# Designing a minibinder for a DUF306 domain

How can a small protein satisfy a surface where backbone groups in need of hydrogen bonds lie among oily side chains and charges of both signs? That is the problem posed by this target, a DUF306 domain-containing protein from unclassified Chloroflexota. The starting design, a 90-residue minibinder, pairs one strand with the target's backbone and lays helices and loops against the surrounding surface.

Target: MFWREDSDRIFVVYQSGTWQGFANTWRDGDPTYTCGTETTPPTPLRGFGKAWCSSTTVREGLGSALDLERGFDSTLQDFERGIILRMDTGTIYLLFADGKWSKR

Starting binder: QSASFVSVDYDELSPAEQRLVRIIDRYLARVATEGDDVPVPEAFRPRPSSDPAAPAPRGRKYRLFHEKARFHVLVFPGDRGLFEDELRRR

Here is the predicted structure of the unmutated complex.
Amino acid sequence: MFWREDSDRIFVVYQSGTWQGFANTWRDGDPTYTCGTETTPPTPLRGFGKAWCSSTTVREGLGSALDLERGFDSTLQDFERGIILRMDTGTIYLLFADGKWSKR
Amino acid sequence: QSASFVSVDYDELSPAEQRLVRIIDRYLARVATEGDDVPVPEAFRPRPSSDPAAPAPRGRKYRLFHEKARFHVLVFPGDRGLFEDELRRR
Repeated sequence: MFWREDSDRIFVVYQSGTWQGFANTWRDGDPTYTCGTETTPPTPLRGFGKAWCSSTTVREGLGSALDLERGFDSTLQDFERGIILRMDTGTIYLLFADGKWSKR
Repeated sequence: QSASFVSVDYDELSPAEQRLVRIIDRYLARVATEGDDVPVPEAFRPRPSSDPAAPAPRGRKYRLFHEKARFHVLVFPGDRGLFEDELRRR
């Protein structure tokens, strides 16, 4: 699950080979959206927490988070057929407009 | 078995999507060999903005991606093997 700060959009990428994007609806003053335990690993919080706690599709598609969220700076480009994203690790994701994705 | 692509079986992509995957693979291979003089593929040029007054985005000669953004990522078991590498590469 990714959050892009400047657009305030969340992207969910599933092992099934699909992805979805939507506007983050979490705002300051909203609940922290903890719907799990605090012991191992922390549940998703804030915008991620709202998306994960409020959607059966997201929660069942992803399961529990493996670690805490981390921030990174990266580059991307919109193109006719979707989005291409380069992670800080150098891994490239193609997010196709039809809801499929590929990793390079 | 190749470990390169585990998201969607390459054969499950449309023919147009398969072509895009091949184009980006060839581009990345050329960049690794030829450096930053490789032109950005036409298929990956940015879409024109919906704002008709905005200038059309231009790729620079040494990068595919010209838009920078701050991201936060949270990795889940449902994407095992793909996103777990991102956790290890800190």

Every structure and binding verdict here is a prediction from a modelled interface, not a measurement. Each candidate is made from the current lead and compared with it, beginning with the starting design. Residues belong to the binder unless identified as the target's.

1. Q: Predict the consequence of F5L and F83L for target engagement.

A: Probably no change in engagement, so the lead stays. F5, in the first helix, rests on target K103, while F83, in the third, lies against target F2, V13 and Y93. Neither leucine keeps a steady contact, which suggests that these rings are dispensable in this design.

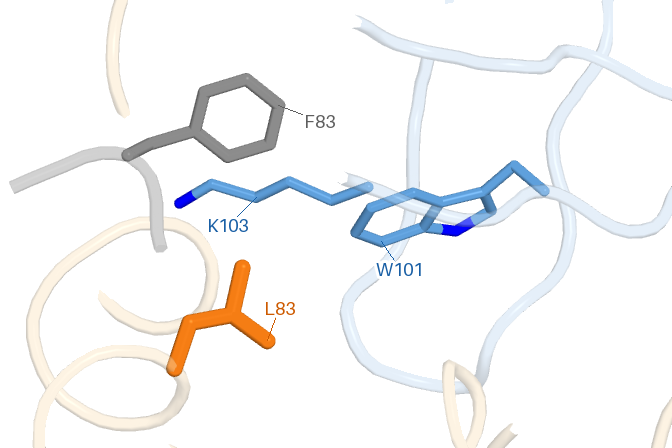
F83L near target W101 and K103, with the old binder laid onto the new pose; in close-ups the old side chain is gray, the new one orange and target residues blue. These views use one predicted model apiece and draw its polar contacts as dashes; some don't hold up in repeat predictions, and the text doesn't count them.

2. Q: What is the expected affinity change for the E17D, L64Y variant?

A: A large predicted decrease, with no reliable binding pose. In the lead, E17 of the second helix touches target F96 and forms a salt bridge with target K100, while loop residue L64 grazes target Q77 and I84. Aspartate shortens the charge's reach and tyrosine adds bulk, but without a pose the cause stays open.

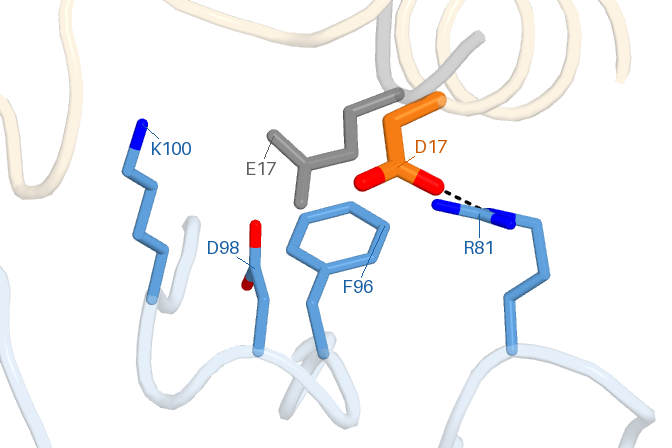
E17D with target R81, F96, D98 and K100.

3. Q: How is the thermodynamic favourability of binding affected by E12D, L28E and V73I?

A: It is predicted to be about the same, and the lead stays. In the first helix, D12 keeps the backbone hydrogen bond to target K100. In the second, E28 still touches target I92 and adds a salt bridge to target R86. On the strand, I73 repeats valine's contacts with target F2, R70 and F72. The added charge pair brings no evident net benefit.

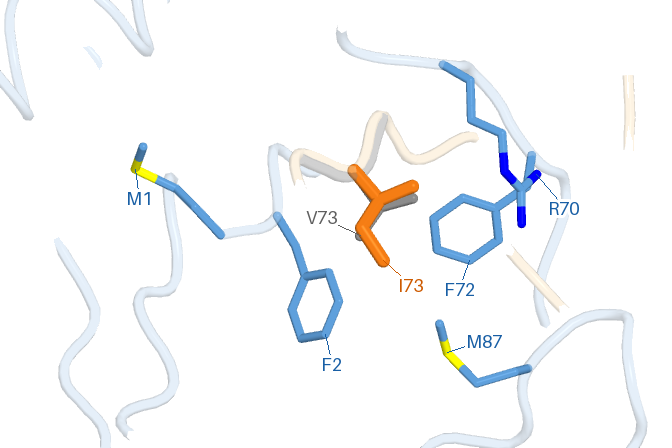
V73I with target F2, R70 and F72.

4. Q: Gain, loss or no change from L13R and L74W?

A: A predicted loss. Loop residue 13 leaves target F96 and K100 to hydrogen-bond with target W101 and S102, and the E17 salt bridge disappears. On the strand, W74 keeps leucine's contacts, including target P44, F48 and A65, and also reaches target T43 and D67. The bulky ring may fit less well despite touching more, though L13R could also be responsible.

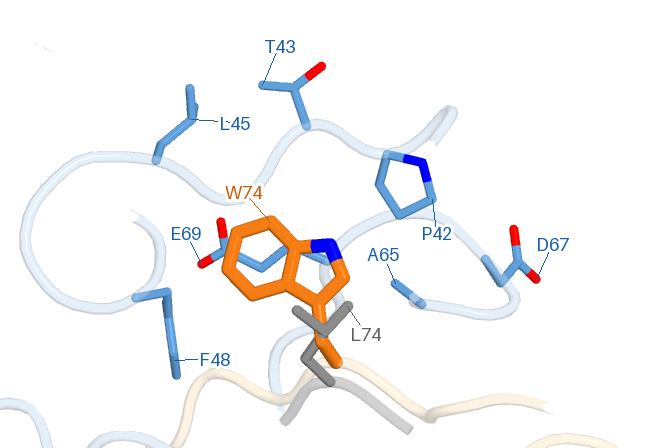
L74W with target T43, F48, A65 and D67.

5. Q: What is the expected binding outcome of V73L and L82I?

A: Probably improved binding, and this candidate becomes the lead. L73 keeps its backbone bond to target R70 and its contact with target F72, but leaves target F2. In the third helix, L82 meets only target W101 and K103, whereas I82 also reaches target V13, Y14, Q15 and Y93. A better fit to this largely hydrophobic patch is a plausible reason, although neither substitution is tested alone.

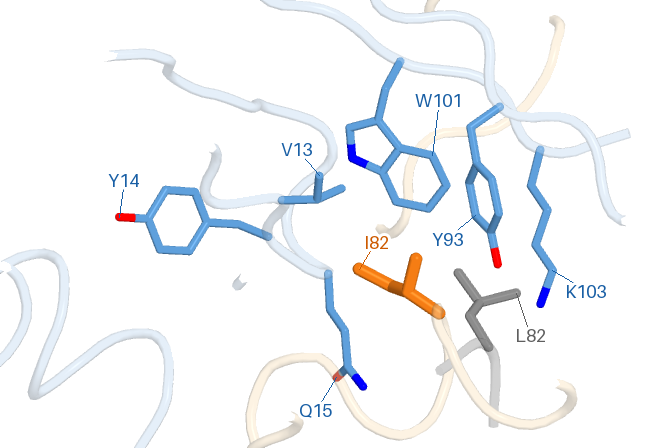
L82I with target V13, Y14, Q15, Y93 and W101.

6. Q: Suppose E67D and L74F were introduced into the binder. What would happen to its binding?

A: It would probably weaken. The shorter D67 keeps the strand's backbone bond to target L76 but loses the salt bridge with target R4. F74 adds contacts with target T43 and E69, while G78 and D79 lose touch with target L62. As in candidate 4, a ring at 74 accompanies a predicted loss, hinting that leucine's size suits this spot.

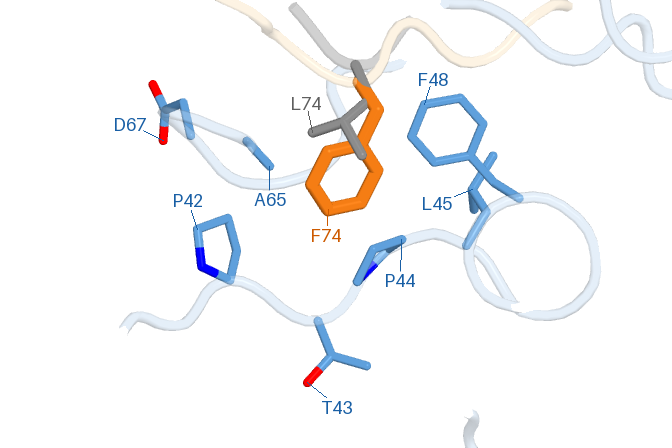
L74F with target T43, P44, F48 and A65.

7. Q: Predict the consequence of F44Q, G81L and I82D for target engagement.

A: Probably much weaker engagement, and no dependable pose emerges. In the lead, loop residue F44 lies against target F79, I84 and L94, G81 skims target Q15 and K103, and I82 covers the patch around target V13. Making two hydrophobic contacts polar is likely costly, and the added bulk at 81 may contribute.

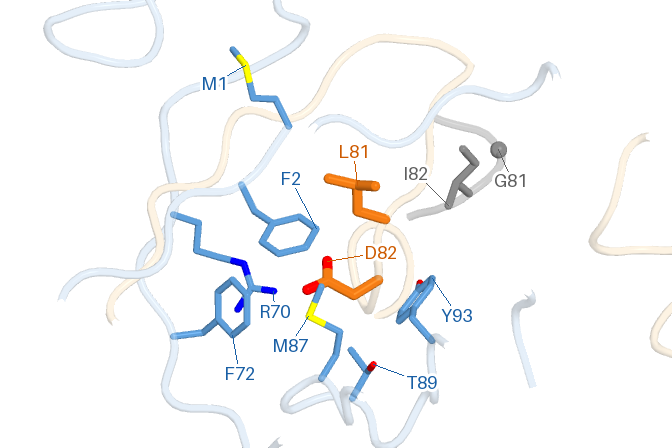
I82D and G81L laid onto the earlier design's pose, with target F2, F72, M87 and Y93.

8. Q: What is the expected affinity change for the V6L, E17A, E67Q variant?

A: None to speak of is predicted, so the lead stays. Position 6, in the first helix, only brushes the target with either side chain. A17 still touches target F96 but gives up the salt bridge to target K100. Q67 loses the bridge to target R4 and instead hydrogen-bonds with target D78. Both acids sit near target acids in the lead (D98 and D78), so relief from repulsion may offset the lost bridges.

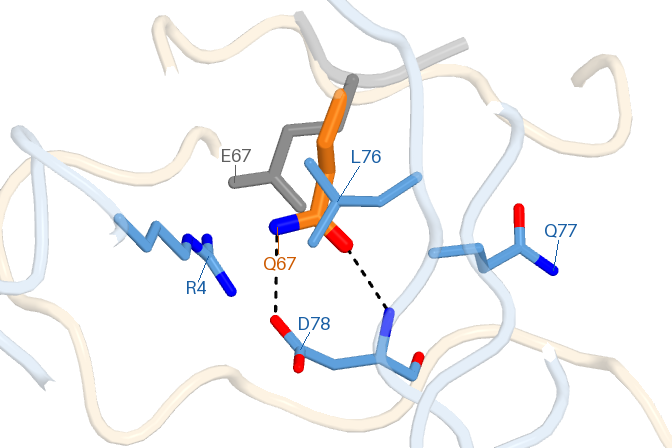
E67Q with target R4, L76 and D78.

9. Q: How is the thermodynamic favourability of binding affected by R47Y, V75M and F76A?

A: It is predicted to fall sharply, leaving no credible pose. In the lead, these loop residues all engage the target: R47 and V75 bond through their backbones to target D78 and L66, and F76 nestles among target M1, P44, W52, L62 and A65. Removing that ring would leave a hydrophobic hollow unfilled, making F76A the likeliest, though unproven, cause.

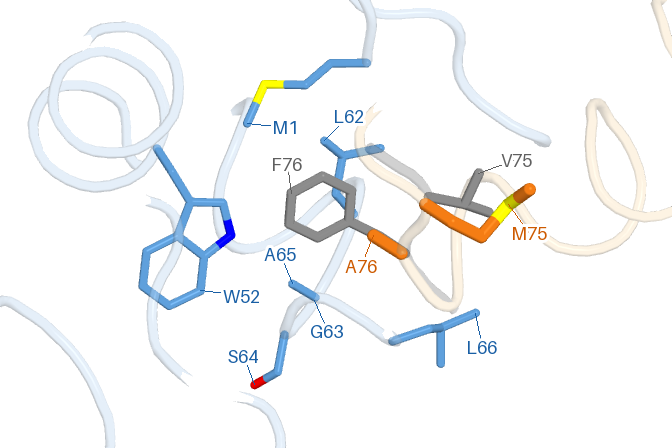
F76A and V75M with target M1, W52, L62, A65 and L66.

10. Q: Gain, loss or no change from E12L, F65L and I82E?

A: A loss is predicted. L12 retains the backbone bond to target K100. In the loop before the strand, L65 keeps most of phenylalanine's neighbours, including target I84 and L85, but no longer reaches target I92. E82 holds none of isoleucine's contacts. Together with candidate 7, this suggests that an acid is a poor match for the patch under position 82.

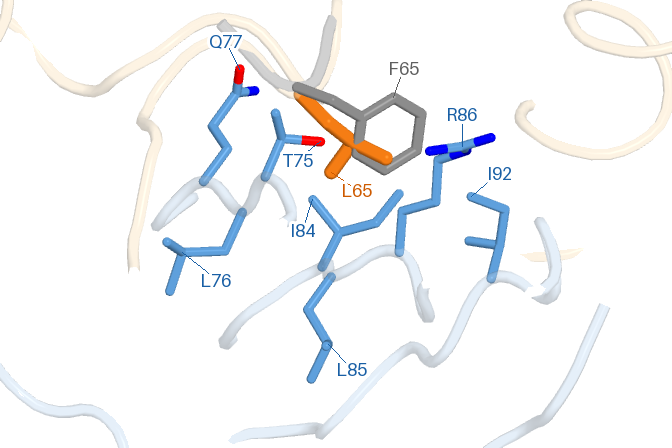
F65L with target T75, I84, L85, R86 and I92.

11. Q: What is the expected binding outcome of L28M, P77L and D85L?

A: Probably greatly diminished binding, with no trustworthy pose. In the lead, L28 touches target I92, loop residue P77 touches target G63 and L66, and D85 of the third helix hydrogen-bonds to target T91. Leucine cannot supply that side-chain bond and may crowd the loop at 77, but the effects cannot be separated.

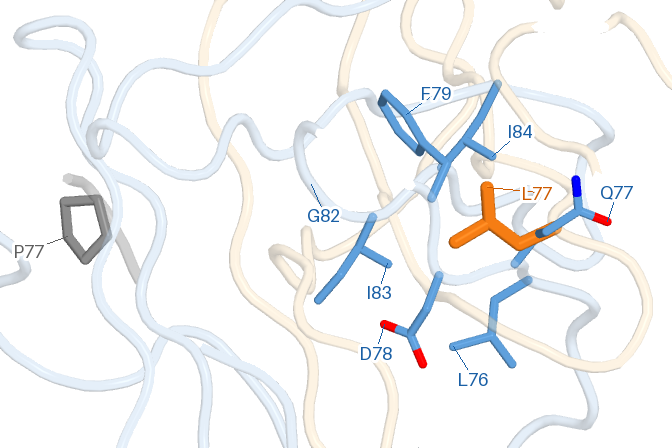
P77L laid onto the earlier design's pose, with target L76, Q77, D78 and F79.

12. Q: Suppose F44E and F71L were introduced. What would happen to binding?

A: It would likely weaken. E44 loses its hold on target F79, I84 and L94, consistent with a charge being unwelcome on that oily surface. On the strand, L71 keeps the backbone bond to target F72 and gains target M87, but loses target L76 and L85. L20 and V21 of the second helix also shed contacts. Either lost ring could matter.

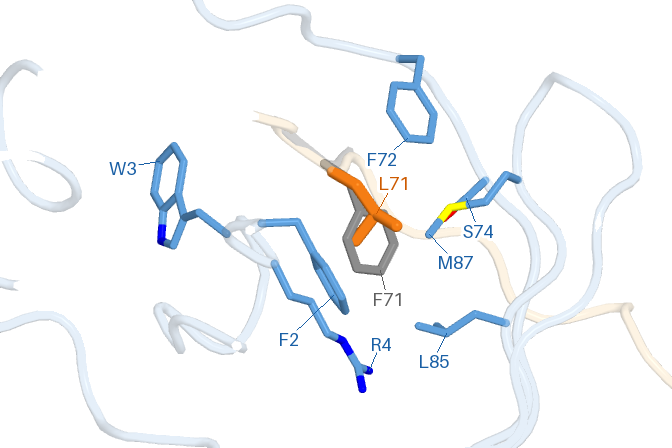
F71L with target F2, R4, F72, L85 and M87.

13. Q: Predict the consequence of S7V, E17N and P77A for target engagement.

A: Probably stronger engagement, making this the new lead. Position 7, in the first helix, goes from grazing target Q15 to no steady contact. N17 stays on target F96 and gives up the bridge to target K100, but turns a like-charge encounter with target D98 into a hydrogen bond. A77 trades proline's packing for a backbone bond with target S64, and unlike proline it has an NH to donate. Either new bond could explain the gain.

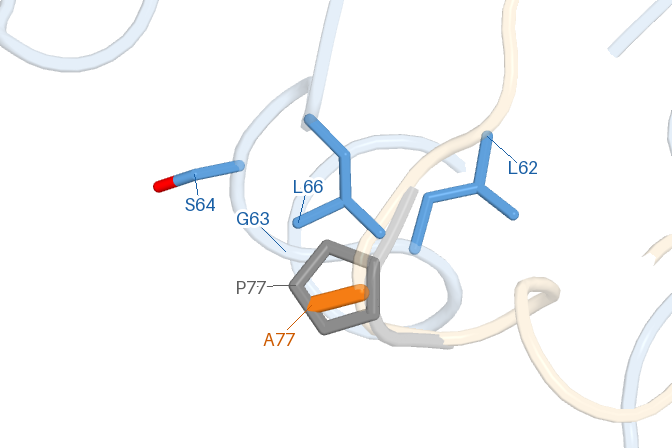
P77A with target L62, G63, S64 and L66.

14. Q: What is the expected affinity change for the L28I, R90H variant?

A: Essentially none is predicted, and the lead stays. I28 touches target I92 just as leucine does. At the binder's C-terminus, H90 gives up a salt bridge with target D67 but replaces a like-charge approach to target R70 with a hydrogen bond. These effects may cancel.

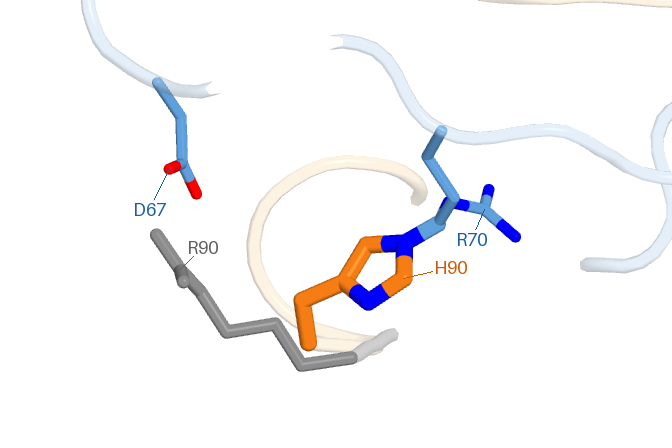
R90H with target D67 and R70.

15. Q: How is the thermodynamic favourability of binding affected by V8E, E12R and A16E?

A: It is predicted to rise, and this candidate takes the lead. In the first helix, E8 gives up valine's contacts with target G17 and W101, while position 12, idle in the previous lead, now hydrogen-bonds to the backbone of target Q15. Position 16, in the second helix, goes from no contact to brushing target R81. The unchanged D9 gains hydrogen bonds to target S102 and K103, so the benefit may come from the first helix settling differently.

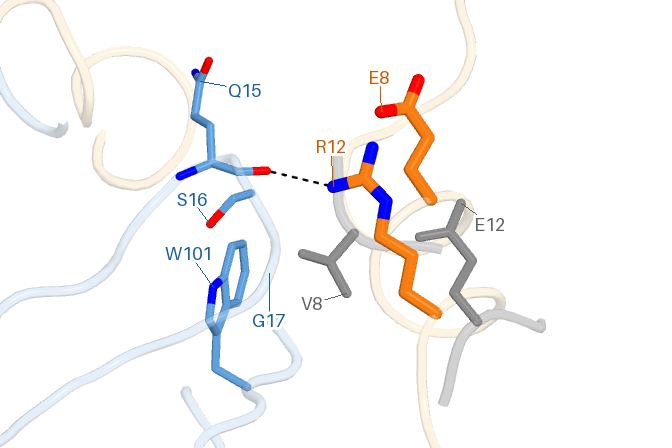
V8E and E12R with target Q15, S16, G17 and W101.

16. Q: Gain, loss or no change from D25L, A69G and G81E?

A: A large predicted loss. In the second helix, L25 forfeits the salt bridge with target R104. G69 keeps its backbone bond to target S74 but loses contact with target R4, and glycine may loosen the strand. E81, like glycine, only skims the target. D9 also loses its hydrogen bonds to target S102 and K103.

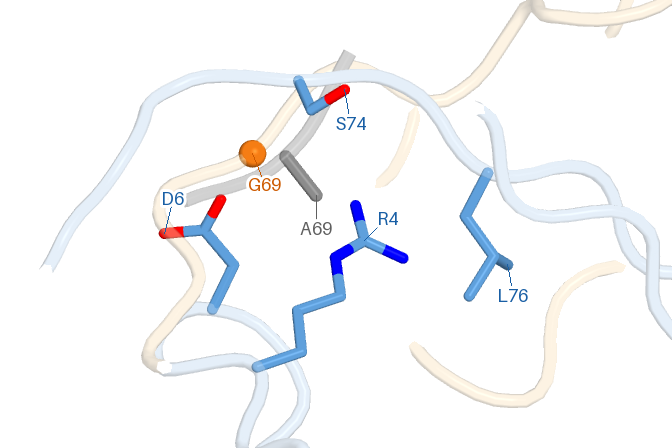
A69G with target R4, D6, S74 and L76.

17. Q: What is the expected binding outcome of D25L, A69G and V75I?

A: Probably severely diminished binding, with no convincing pose. The lead's D25 salt bridge and A69 methyl group are again removed, this time alongside a modest enlargement of V75, whose backbone bonds to target L66. The shared result with candidate 16 points toward D25L, A69G or both, without distinguishing them.

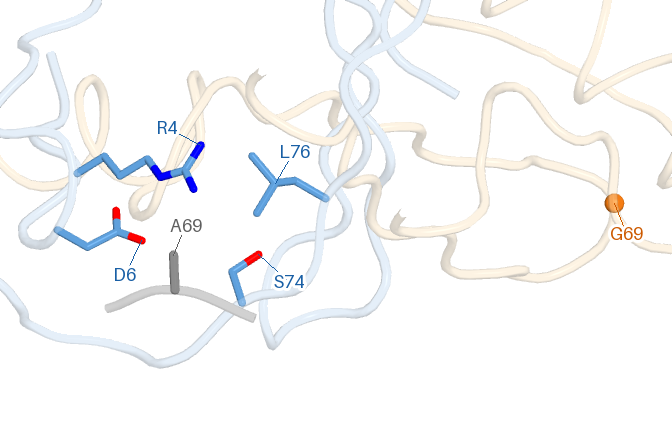
A69G laid onto the earlier design's pose, with target R4, D6, S74 and L76.

The best design overall is candidate 15, which carries S7V, V8E, E12R, A16E, E17N, V73L, P77A and L82I. Its modelled interface is confident, and it is predicted to bind far better than the starting design.

Final binder: QSASFVVEDYDRLSPENQRLVRIIDRYLARVATEGDDVPVPEAFRPRPSSDPAAPAPRGRKYRLFHEKARFHLLVFAGDRGIFEDELRRR

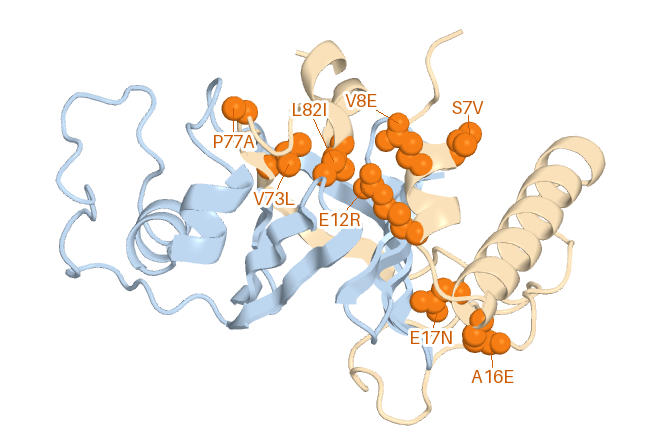
The final complex, with the target pale blue, the binder pale orange and side chains that differ from the start shown as orange spheres.

What does this target want? Because substitutions come in groups, each preference is an inference. The predictions favor an unbroken run of backbone hydrogen bonds along the strand and following loop, from position 67 to 78, with alanine at 69 and 77. Around it they favor well-fitted hydrophobic side chains: phenylalanine at 44, 65, 71 and 76, leucine at 73 and 74, and isoleucine at 82.

Among polar contacts, they favor an acid at 25 for target R104, a neutral amide at 17 beside target D98, and D9 and R12 bonding from the first helix. Positions 5, 6, 28, 83 and 90 appear more forgiving. The changes to avoid are acids at 44 or 82, aromatic rings at 74, removal of the ring at 76, and the pairing of D25L with A69G.